Side-chain swaps in a minibinder against a histidine kinase

The target was a histidine kinase from Mycobacteriaceae, or possibly one domain of it, with the sequence: MDTLRRLPALRVLEQLPVPVVAVTEEGTVLYSNEAMAEMLGLTRERLQAMNFRDVFETPLQSKSAVAGLQRHANTLVELSHADGPVIRAVMSRSALQRADDDIALVTFHDLTEQLWAQG

The starting minibinder had the sequence: HRRRRRRRRRRLREMERLINRIFELFEEAADIQEEEPDEEALQRIIDEIIDAIRDFYRRQGYDVDSERYRRLERALRAIARDALEEYIELRRQ

Predicted complex (target, then binder):
Amino acid sequence: MDTLRRLPALRVLEQLPVPVVAVTEEGTVLYSNEAMAEMLGLTRERLQAMNFRDVFETPLQSKSAVAGLQRHANTLVELSHADGPVIRAVMSRSALQRADDDIALVTFHDLTEQLWAQG
Amino acid sequence: HRRRRRRRRRRLREMERLINRIFELFEEAADIQEEEPDEEALQRIIDEIIDAIRDFYRRQGYDVDSERYRRLERALRAIARDALEEYIELRRQ
Repeated sequence: MDTLRRLPALRVLEQLPVPVVAVTEEGTVLYSNEAMAEMLGLTRERLQAMNFRDVFETPLQSKSAVAGLQRHANTLVELSHADGPVIRAVMSRSALQRADDDIALVTFHDLTEQLWAQG
Repeated sequence: HRRRRRRRRRRLREMERLINRIFELFEEAADIQEEEPDEEALQRIIDEIIDAIRDFYRRQGYDVDSERYRRLERALRAIARDALEEYIELRRQ
């Protein structure tokens, strides 16, 4: 099945308070929800115009952005907030793991909120 | 530190499972509707999506009995229905 045909399901994910992003091999942001944009201090439009490699404090080095994201799966990553602060988050594995998927769909758990909540 | 790291990993796995469950339910709905249109089956699929989301929020500590959550849940039902109908139509092409 074409990965793009699965995009209607992402409309449900849009309403979740979980930062979600879908990224191509080239690093193009095909989709992001409001939670993702808010975590980074961006509008969704601005985020979707960026190369996602550059959201990381240390830009992803991989020729394939999907491969680069996969290597960071379940690890702590540092992301750049538009106003300057560094966002510390744990990034998920891609939810799109079929052999023909050239898109990574990942989520983030922002540790800043978790640390305040656990006091 | 290992206990916090385990909690974070568990939460990430729960998010992955929720996303995969939603995709599975979309496929199930399209499979059922391809054979024969069935509004009751579609409604049951919508209910399953909403239940999975509610369980996820409950495990994250949200008050799923609050008026705020009930408003969100009503919106989620409408969005899920519209998205399912779009997916079913795309599958027919």

All structures and effects on binding described here were computed, not measured.

Round 1 made the swap Gln93Glu in the binder. Taken alone, it was predicted to leave binding about as tight as in the starting design, which remained the running best. The starting design could not be placed on the target with confidence, and the new glutamate, at the very end of the binder chain, found no lasting partner there.

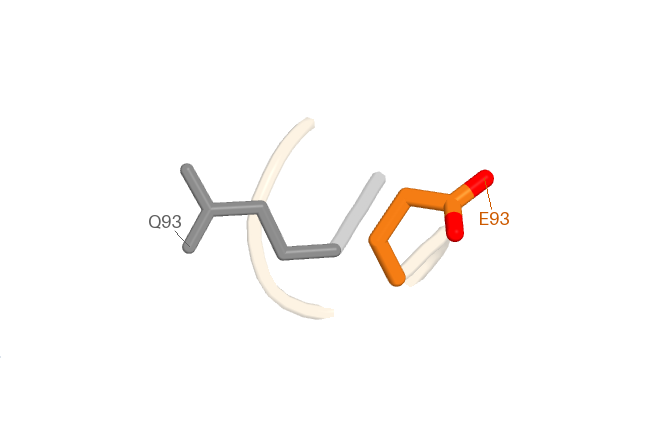
The Gln93Glu swap, with the old side chain in gray and the new in orange; target residues, blue in the close-ups, are too distant to appear here. Dashes in these pictures mark polar contacts in a single prediction; only those that persist from model to model count as bonds in the text.

In round 2, predicted affinity decreased as a result of Phe23Tyr, and the swap was dropped. It added a hydroxyl group to an aromatic ring in the binder's first helix. A hydroxyl is costly to bury without a hydrogen-bonding partner, but neither design had a reliable placement, so the cause remained uncertain.

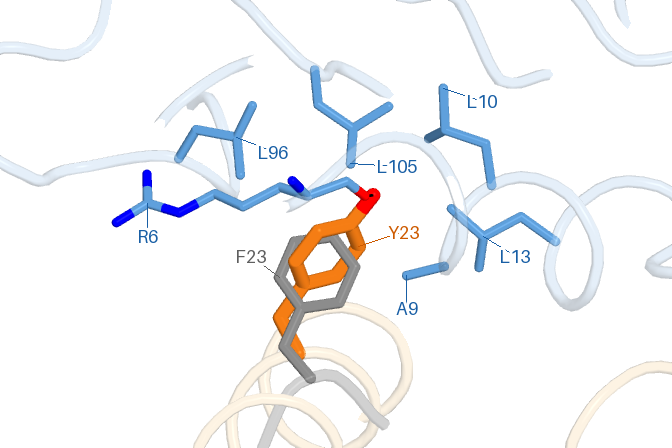
Phe23Tyr beside target residues Arg6, Ala9, Leu10, Leu13, Leu96 and Leu105.

Round 3 combined Phe23Val in the first helix, Ile53Val in the second, and Ile79Met and Ala83Gly in the third. In a word, the prediction was worse, and the starting design stayed. Three of these swaps removed nonpolar bulk, and glycine also tends to loosen a helix. With no dependable contacts to compare, the loss could not be assigned to any one of them.

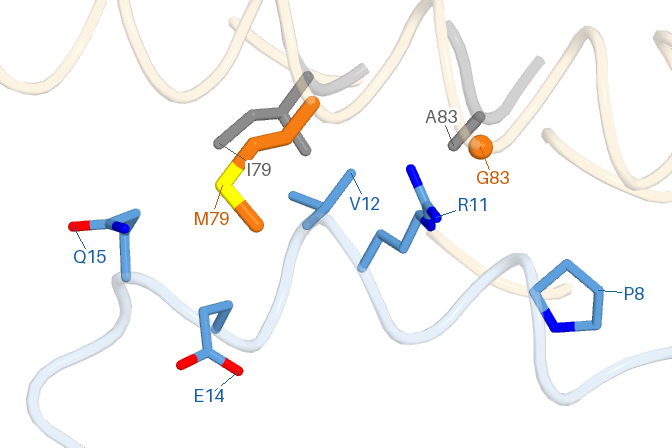
Ile79Met and Ala83Gly near target residues Pro8, Arg11, Val12, Glu14 and Gln15.

Round 4 tried Ala75Arg in the third helix. This variant was predicted to bind far more tightly, and it became the running best. The binder now had a defined position on the target, with its Arg75 resting against target Gln15. Arginine reaches much farther than alanine and may have helped settle the arrangement, although that contact alone hardly explained so large a gain.

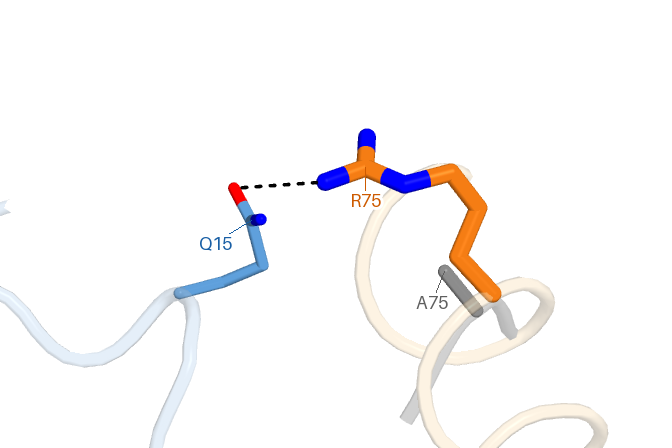
Ala75Arg and target Gln15.

In round 5, modelled affinity held after Arg4Leu, and the running best was unchanged. Neither arginine nor leucine at this position, near the start of the first helix, kept in touch with the target, so the added hydrophobic surface apparently had nothing to cover. Binder Ala83 lost its contact with target Arg11 at no evident cost.

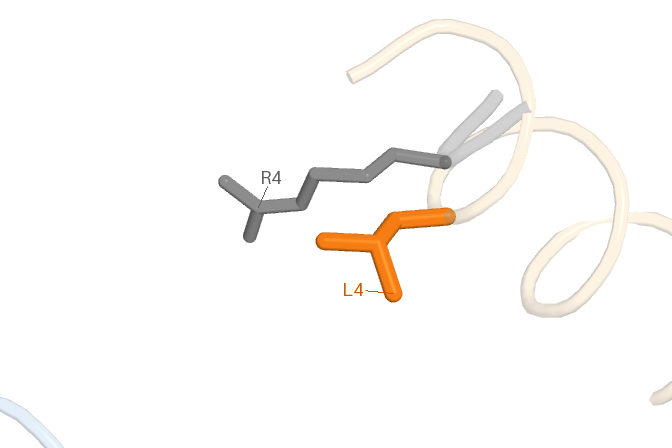
Arg4Leu, with no target residue near enough to be drawn.

Round 6 changed the third helix with Ile79Trp, Ala83Gln, Tyr87Gln and Arg91Asp. The predicted result was far worse, and the set was discarded. Locally, the new contacts looked attractive. Binder Trp79 kept the isoleucine's contacts with target Arg11 and Val12, reached Gln15 and hydrogen-bonded to the backbone of Arg11. Binder Gln83 touched target Pro8 and Val12 as well as Arg11. Where binder Tyr87 had leaned on target Arg5, glutamine bonded to that residue's backbone and met Pro8, while binder Asp91 turned a close approach of like charges into a salt bridge with the same arginine.

The rest of the interface shifted too. The binder gained contacts with target Met91, Arg93 and Pro8, but it lost the hydrogen bonds from its Arg11 to target His109 and from its Tyr57 to the backbone of target Gln15, and its Met15 left target Leu16. The larger side chains at binder positions 79 and 83 may have disturbed the overall fit, though no swap was isolated.

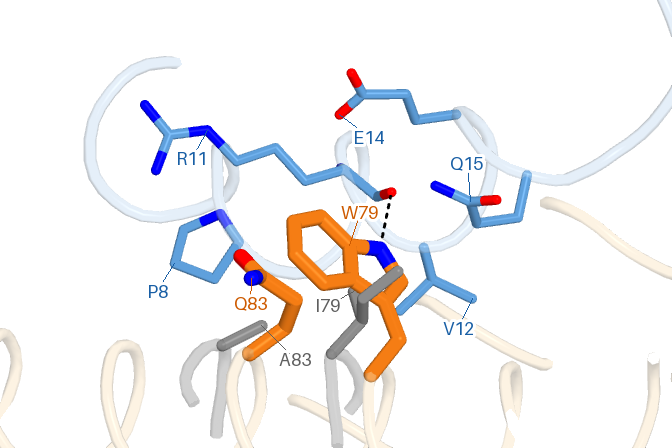
Ile79Trp and Ala83Gln with target residues Pro8, Arg11, Val12, Glu14 and Gln15.

Round 7 introduced Ala52Phe in the second helix. On its own, the swap was expected to give binding about as tight as that of the running best, and it was not kept. The ring engaged the target no more steadily than the alanine had, which suggested a position outside the binding face. A contact between binder Ile79 and target Val12 disappeared without an apparent penalty.

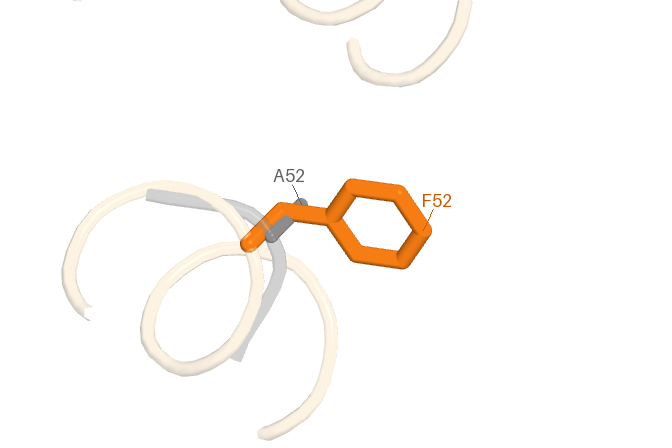
Ala52Phe, with no target residue within drawing distance.

In round 8, computed affinity fell sharply as a result of Phe23Pro, which was rejected. In the running best, binder Phe23 nestled among target Arg6, Ala9, Leu10, Leu96 and Leu105, a largely hydrophobic pocket. The proline variant could no longer be placed reliably. Proline removes the ring and also lacks the backbone hydrogen needed for regular helical bonding, so it probably both emptied the pocket and distorted the first helix.

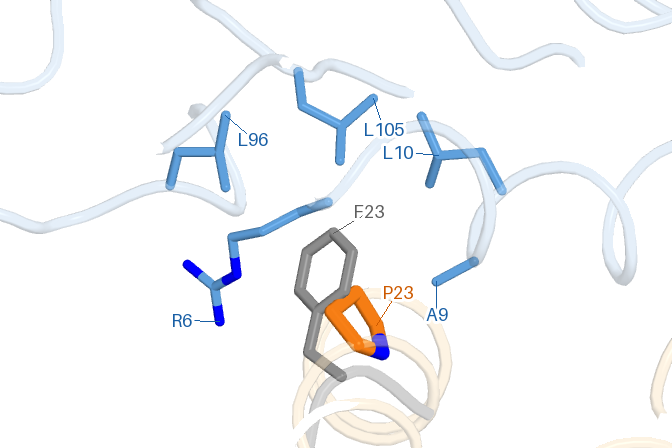
Phe23Pro, with the variant overlaid on the earlier design's pose, among target Arg6, Ala9, Leu10, Leu96 and Leu105.

Round 9 made the swap Ile19Tyr, one turn earlier in the same helix. The prediction, in short, was far worse, and isoleucine stayed. Binder Ile19 had fitted against target Leu13 and Ala95, whereas the tyrosine variant had no trustworthy binding position. A long ring with a polar tip was probably too much for a nonpolar site suited to a compact, branched side chain.

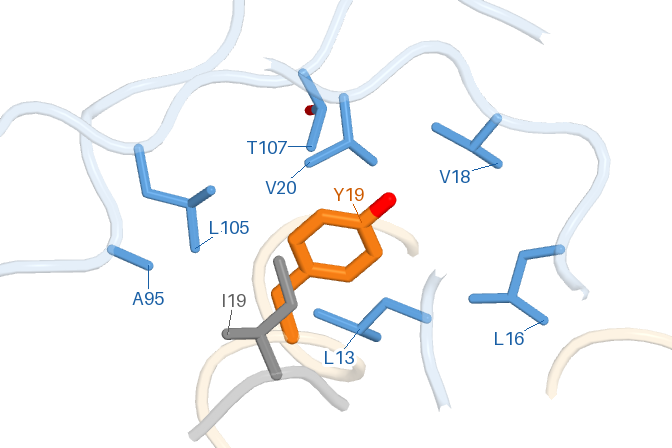
Ile19Tyr amid target residues including Leu13, Leu16, Val18, Ala95 and Leu105.

Round 10 tested Met15Asn, also in the first helix. Taken alone, it was predicted to tighten binding, and it joined Arg75 in the running best. Methionine had touched target Leu13, Leu16, Val18 and Thr107. The shorter asparagine kept Val18 and Thr107 and formed a hydrogen bond with the threonine. Meanwhile, binder Leu18 took over the contact with target Leu16, and binder Arg11 lost its hydrogen bond to target His109. The gain plausibly came from pairing a polar residue at the edge of the target's hydrophobic patch while a neighbouring leucine covered some of the vacated surface.

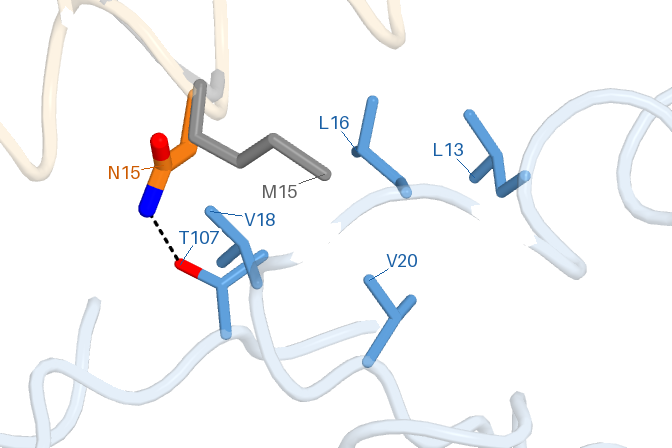
Met15Asn with target Leu13, Leu16, Val18, Val20 and Thr107.

In round 11, predicted affinity dropped steeply with Leu12Arg, and the swap was set aside. Binder Leu12 had held the first helix against target Val90 and Ser92, but arginine made no persistent contact. Binder Asn15 also lost its hold on target Thr107, including the hydrogen bond, and binder Phe23 parted from target Arg6. New contacts from the third helix to target Gln15 and Pro8 did not compensate. A charged group is difficult to bury, and it may have eased the first helix away from the target's strands.

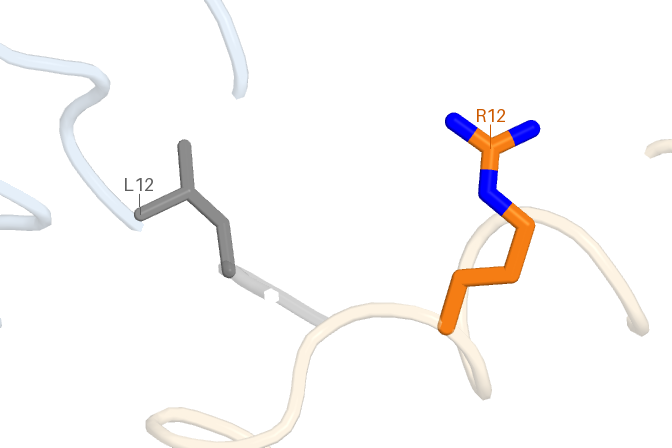
Leu12Arg, with the old binder overlaid on the new pose and no target residue close enough to show.

Round 12 brought together Arg8Ala, Arg11Lys, Tyr57His and Asp82Ser. In a word, the modelled outcome was better, and all four entered the running best. In the first helix, Ala8 retained target Val90 and exchanged target Leu111 for His109, while Lys11 lay against that histidine as the arginine had. In the second, His57 kept target Pro17 but gave up the tyrosine's contact with Leu16 and its hydrogen bond to the Gln15 backbone. In the third, Ser82 hydrogen-bonded to target Arg11, which the aspartate had only grazed.

Elsewhere, binder Arg9 gained a hydrogen bond to the backbone of target Asn74, and binder Leu12 reached target Met91 and Phe108. Smaller side chains may have let the first helix settle closer, or the serine's bond may have mattered, but this round could not divide the credit.

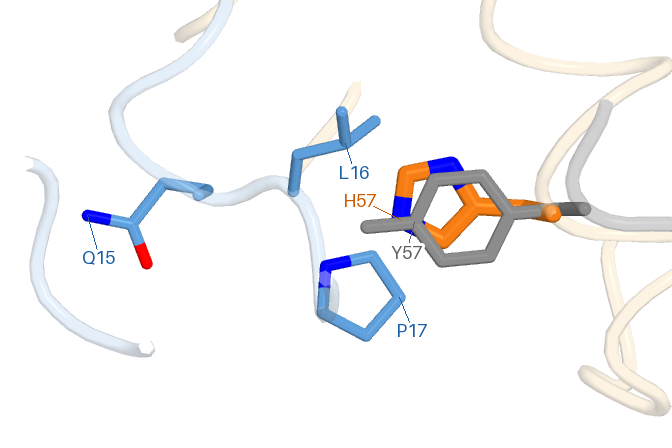
Tyr57His beside target Gln15, Leu16 and Pro17.

Round 13 combined Leu12Ala, Ile53Gln, Leu72Tyr and Ala80Gly. Taken together, they were predicted to make binding far weaker, and none was kept. Binder Leu12 had been surrounded by target Val90, Met91, Ser92, Phe108 and His109. Binder Ile53 had pressed on target Val12, which Ala80 just brushed, and binder Leu72 had met target Gln15. The variant had no reliable placement. Trimming the well-embedded leucine was one plausible cause, but a polar group beside target Val12, a bulkier ring or a helix-weakening glycine could also have contributed.

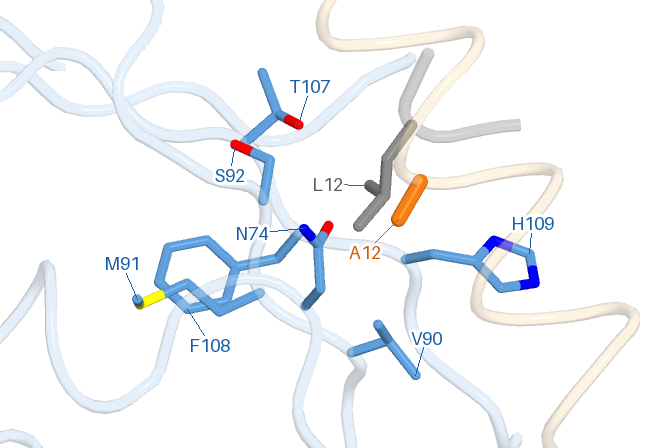
Leu12Ala with target residues including Val90, Met91, Ser92, Phe108 and His109.

In round 14, expected affinity decreased as a result of Ile79Phe, so the running best kept its isoleucine. That third-helix residue had sat against target Arg11 and Val12, whereas phenylalanine only skimmed Arg11 and Gln15. Binder Leu76 gained a contact with target Gln15, but binder Ala83 and Leu90 lost theirs with target Arg11 and Arg5, respectively. The rigid ring seemed to prop the end of the helix away from the target. A preference for isoleucine here was also consistent with the losses in rounds 3 and 6.

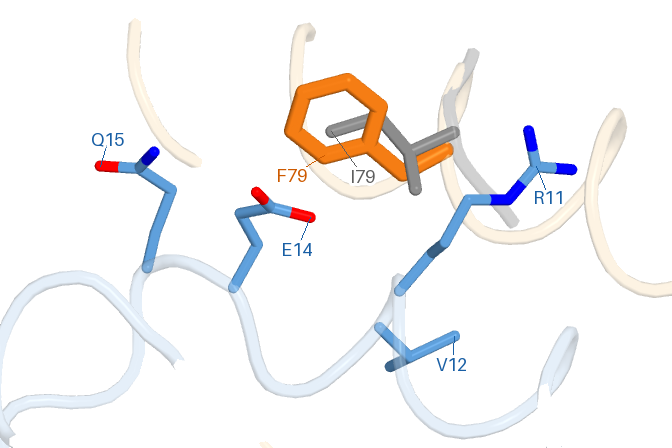
Ile79Phe near target Arg11, Val12, Glu14 and Gln15.

Round 15 shortened an acidic side chain in the third helix with Glu86Asp. The predicted effect was best summed up as neutral, and glutamate was retained. Both residues touched target Pro8 and formed a salt bridge with target Arg11. The long, flexible arginine could presumably reach a carboxylate on either length of side chain.

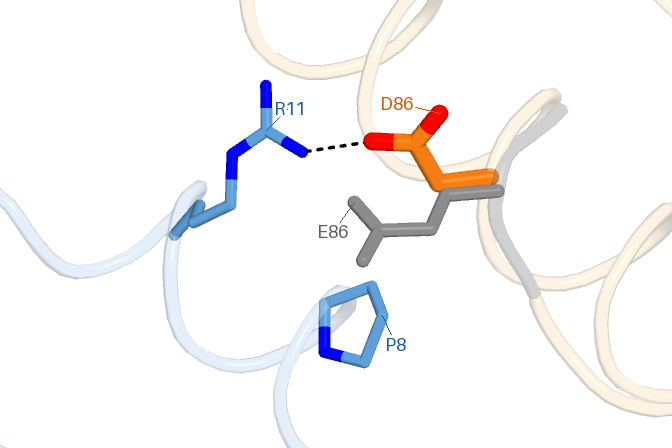
Glu86Asp with target Pro8 and Arg11.

Round 16 reversed an earlier swap with His57Tyr. This variant was predicted to bind about as tightly as the running best, so histidine stayed. Tyrosine kept target Pro17 and recovered both the contact with Leu16 and the hydrogen bond to the Gln15 backbone, yet these brought no clear benefit. The gain in round 12 therefore probably arose among the other three swaps.

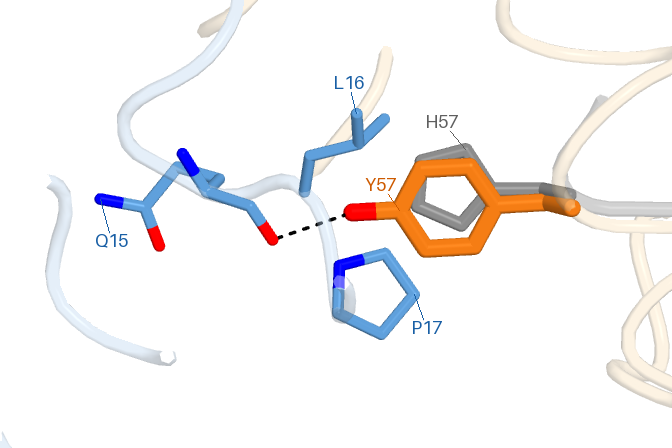
His57Tyr beside target Gln15, Leu16 and Pro17.

The best design overall came from round 12 and carried Arg8Ala, Arg11Lys, Met15Asn, Tyr57His, Ala75Arg and Asp82Ser. Its interface was modelled with confidence, and it was predicted to bind far better than the starting design.

Its sequence was: HRRRRRRARRKLRENERLINRIFELFEEAADIQEEEPDEEALQRIIDEIIDAIRDFHRRQGYDVDSERYRRLERRLRAIARSALEEYIELRRQ

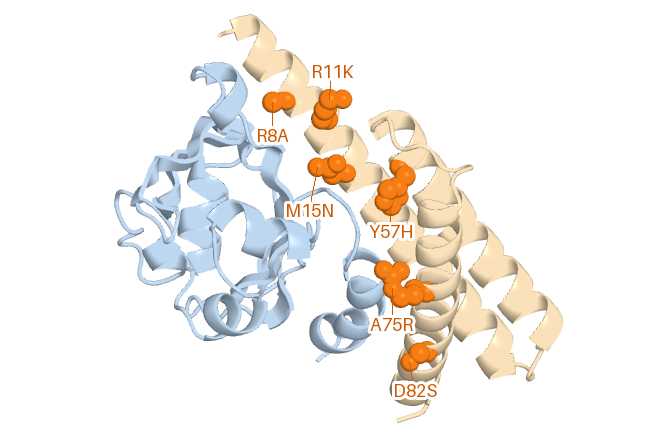
The whole final complex, with the target in pale blue, the binder in pale orange and the side chains that differ from the start as orange spheres.

Against this target, the predictions favored an unbroken first helix with well-fitted hydrophobic side chains: Leu12 against target Val90, Met91 and Phe108, Ile19 against target Leu13, and Phe23 in the pocket lined by target Ala9, Leu10, Leu96 and Leu105. Among these, binder position 15 did better with a small polar residue able to hydrogen-bond to target Thr107. In the third helix, the favored design set the compact Ile79 against target Arg11 and Val12, and partnered that arginine with Ser82 and an acid of either length at position 86. Binder Arg75 was strongly preferred to alanine, although it made no steady contact in the final model. In the second helix, histidine and tyrosine at position 57 served about equally against target Pro17.

The predictions disfavored arginine at binder position 12, bulky rings at 19 and 79, and proline or tyrosine at 23. Swaps made away from the contacts, at binder positions 4, 52 and 93, changed little, and extra hydrogen bonds or salt bridges were no guarantee of tighter predicted binding.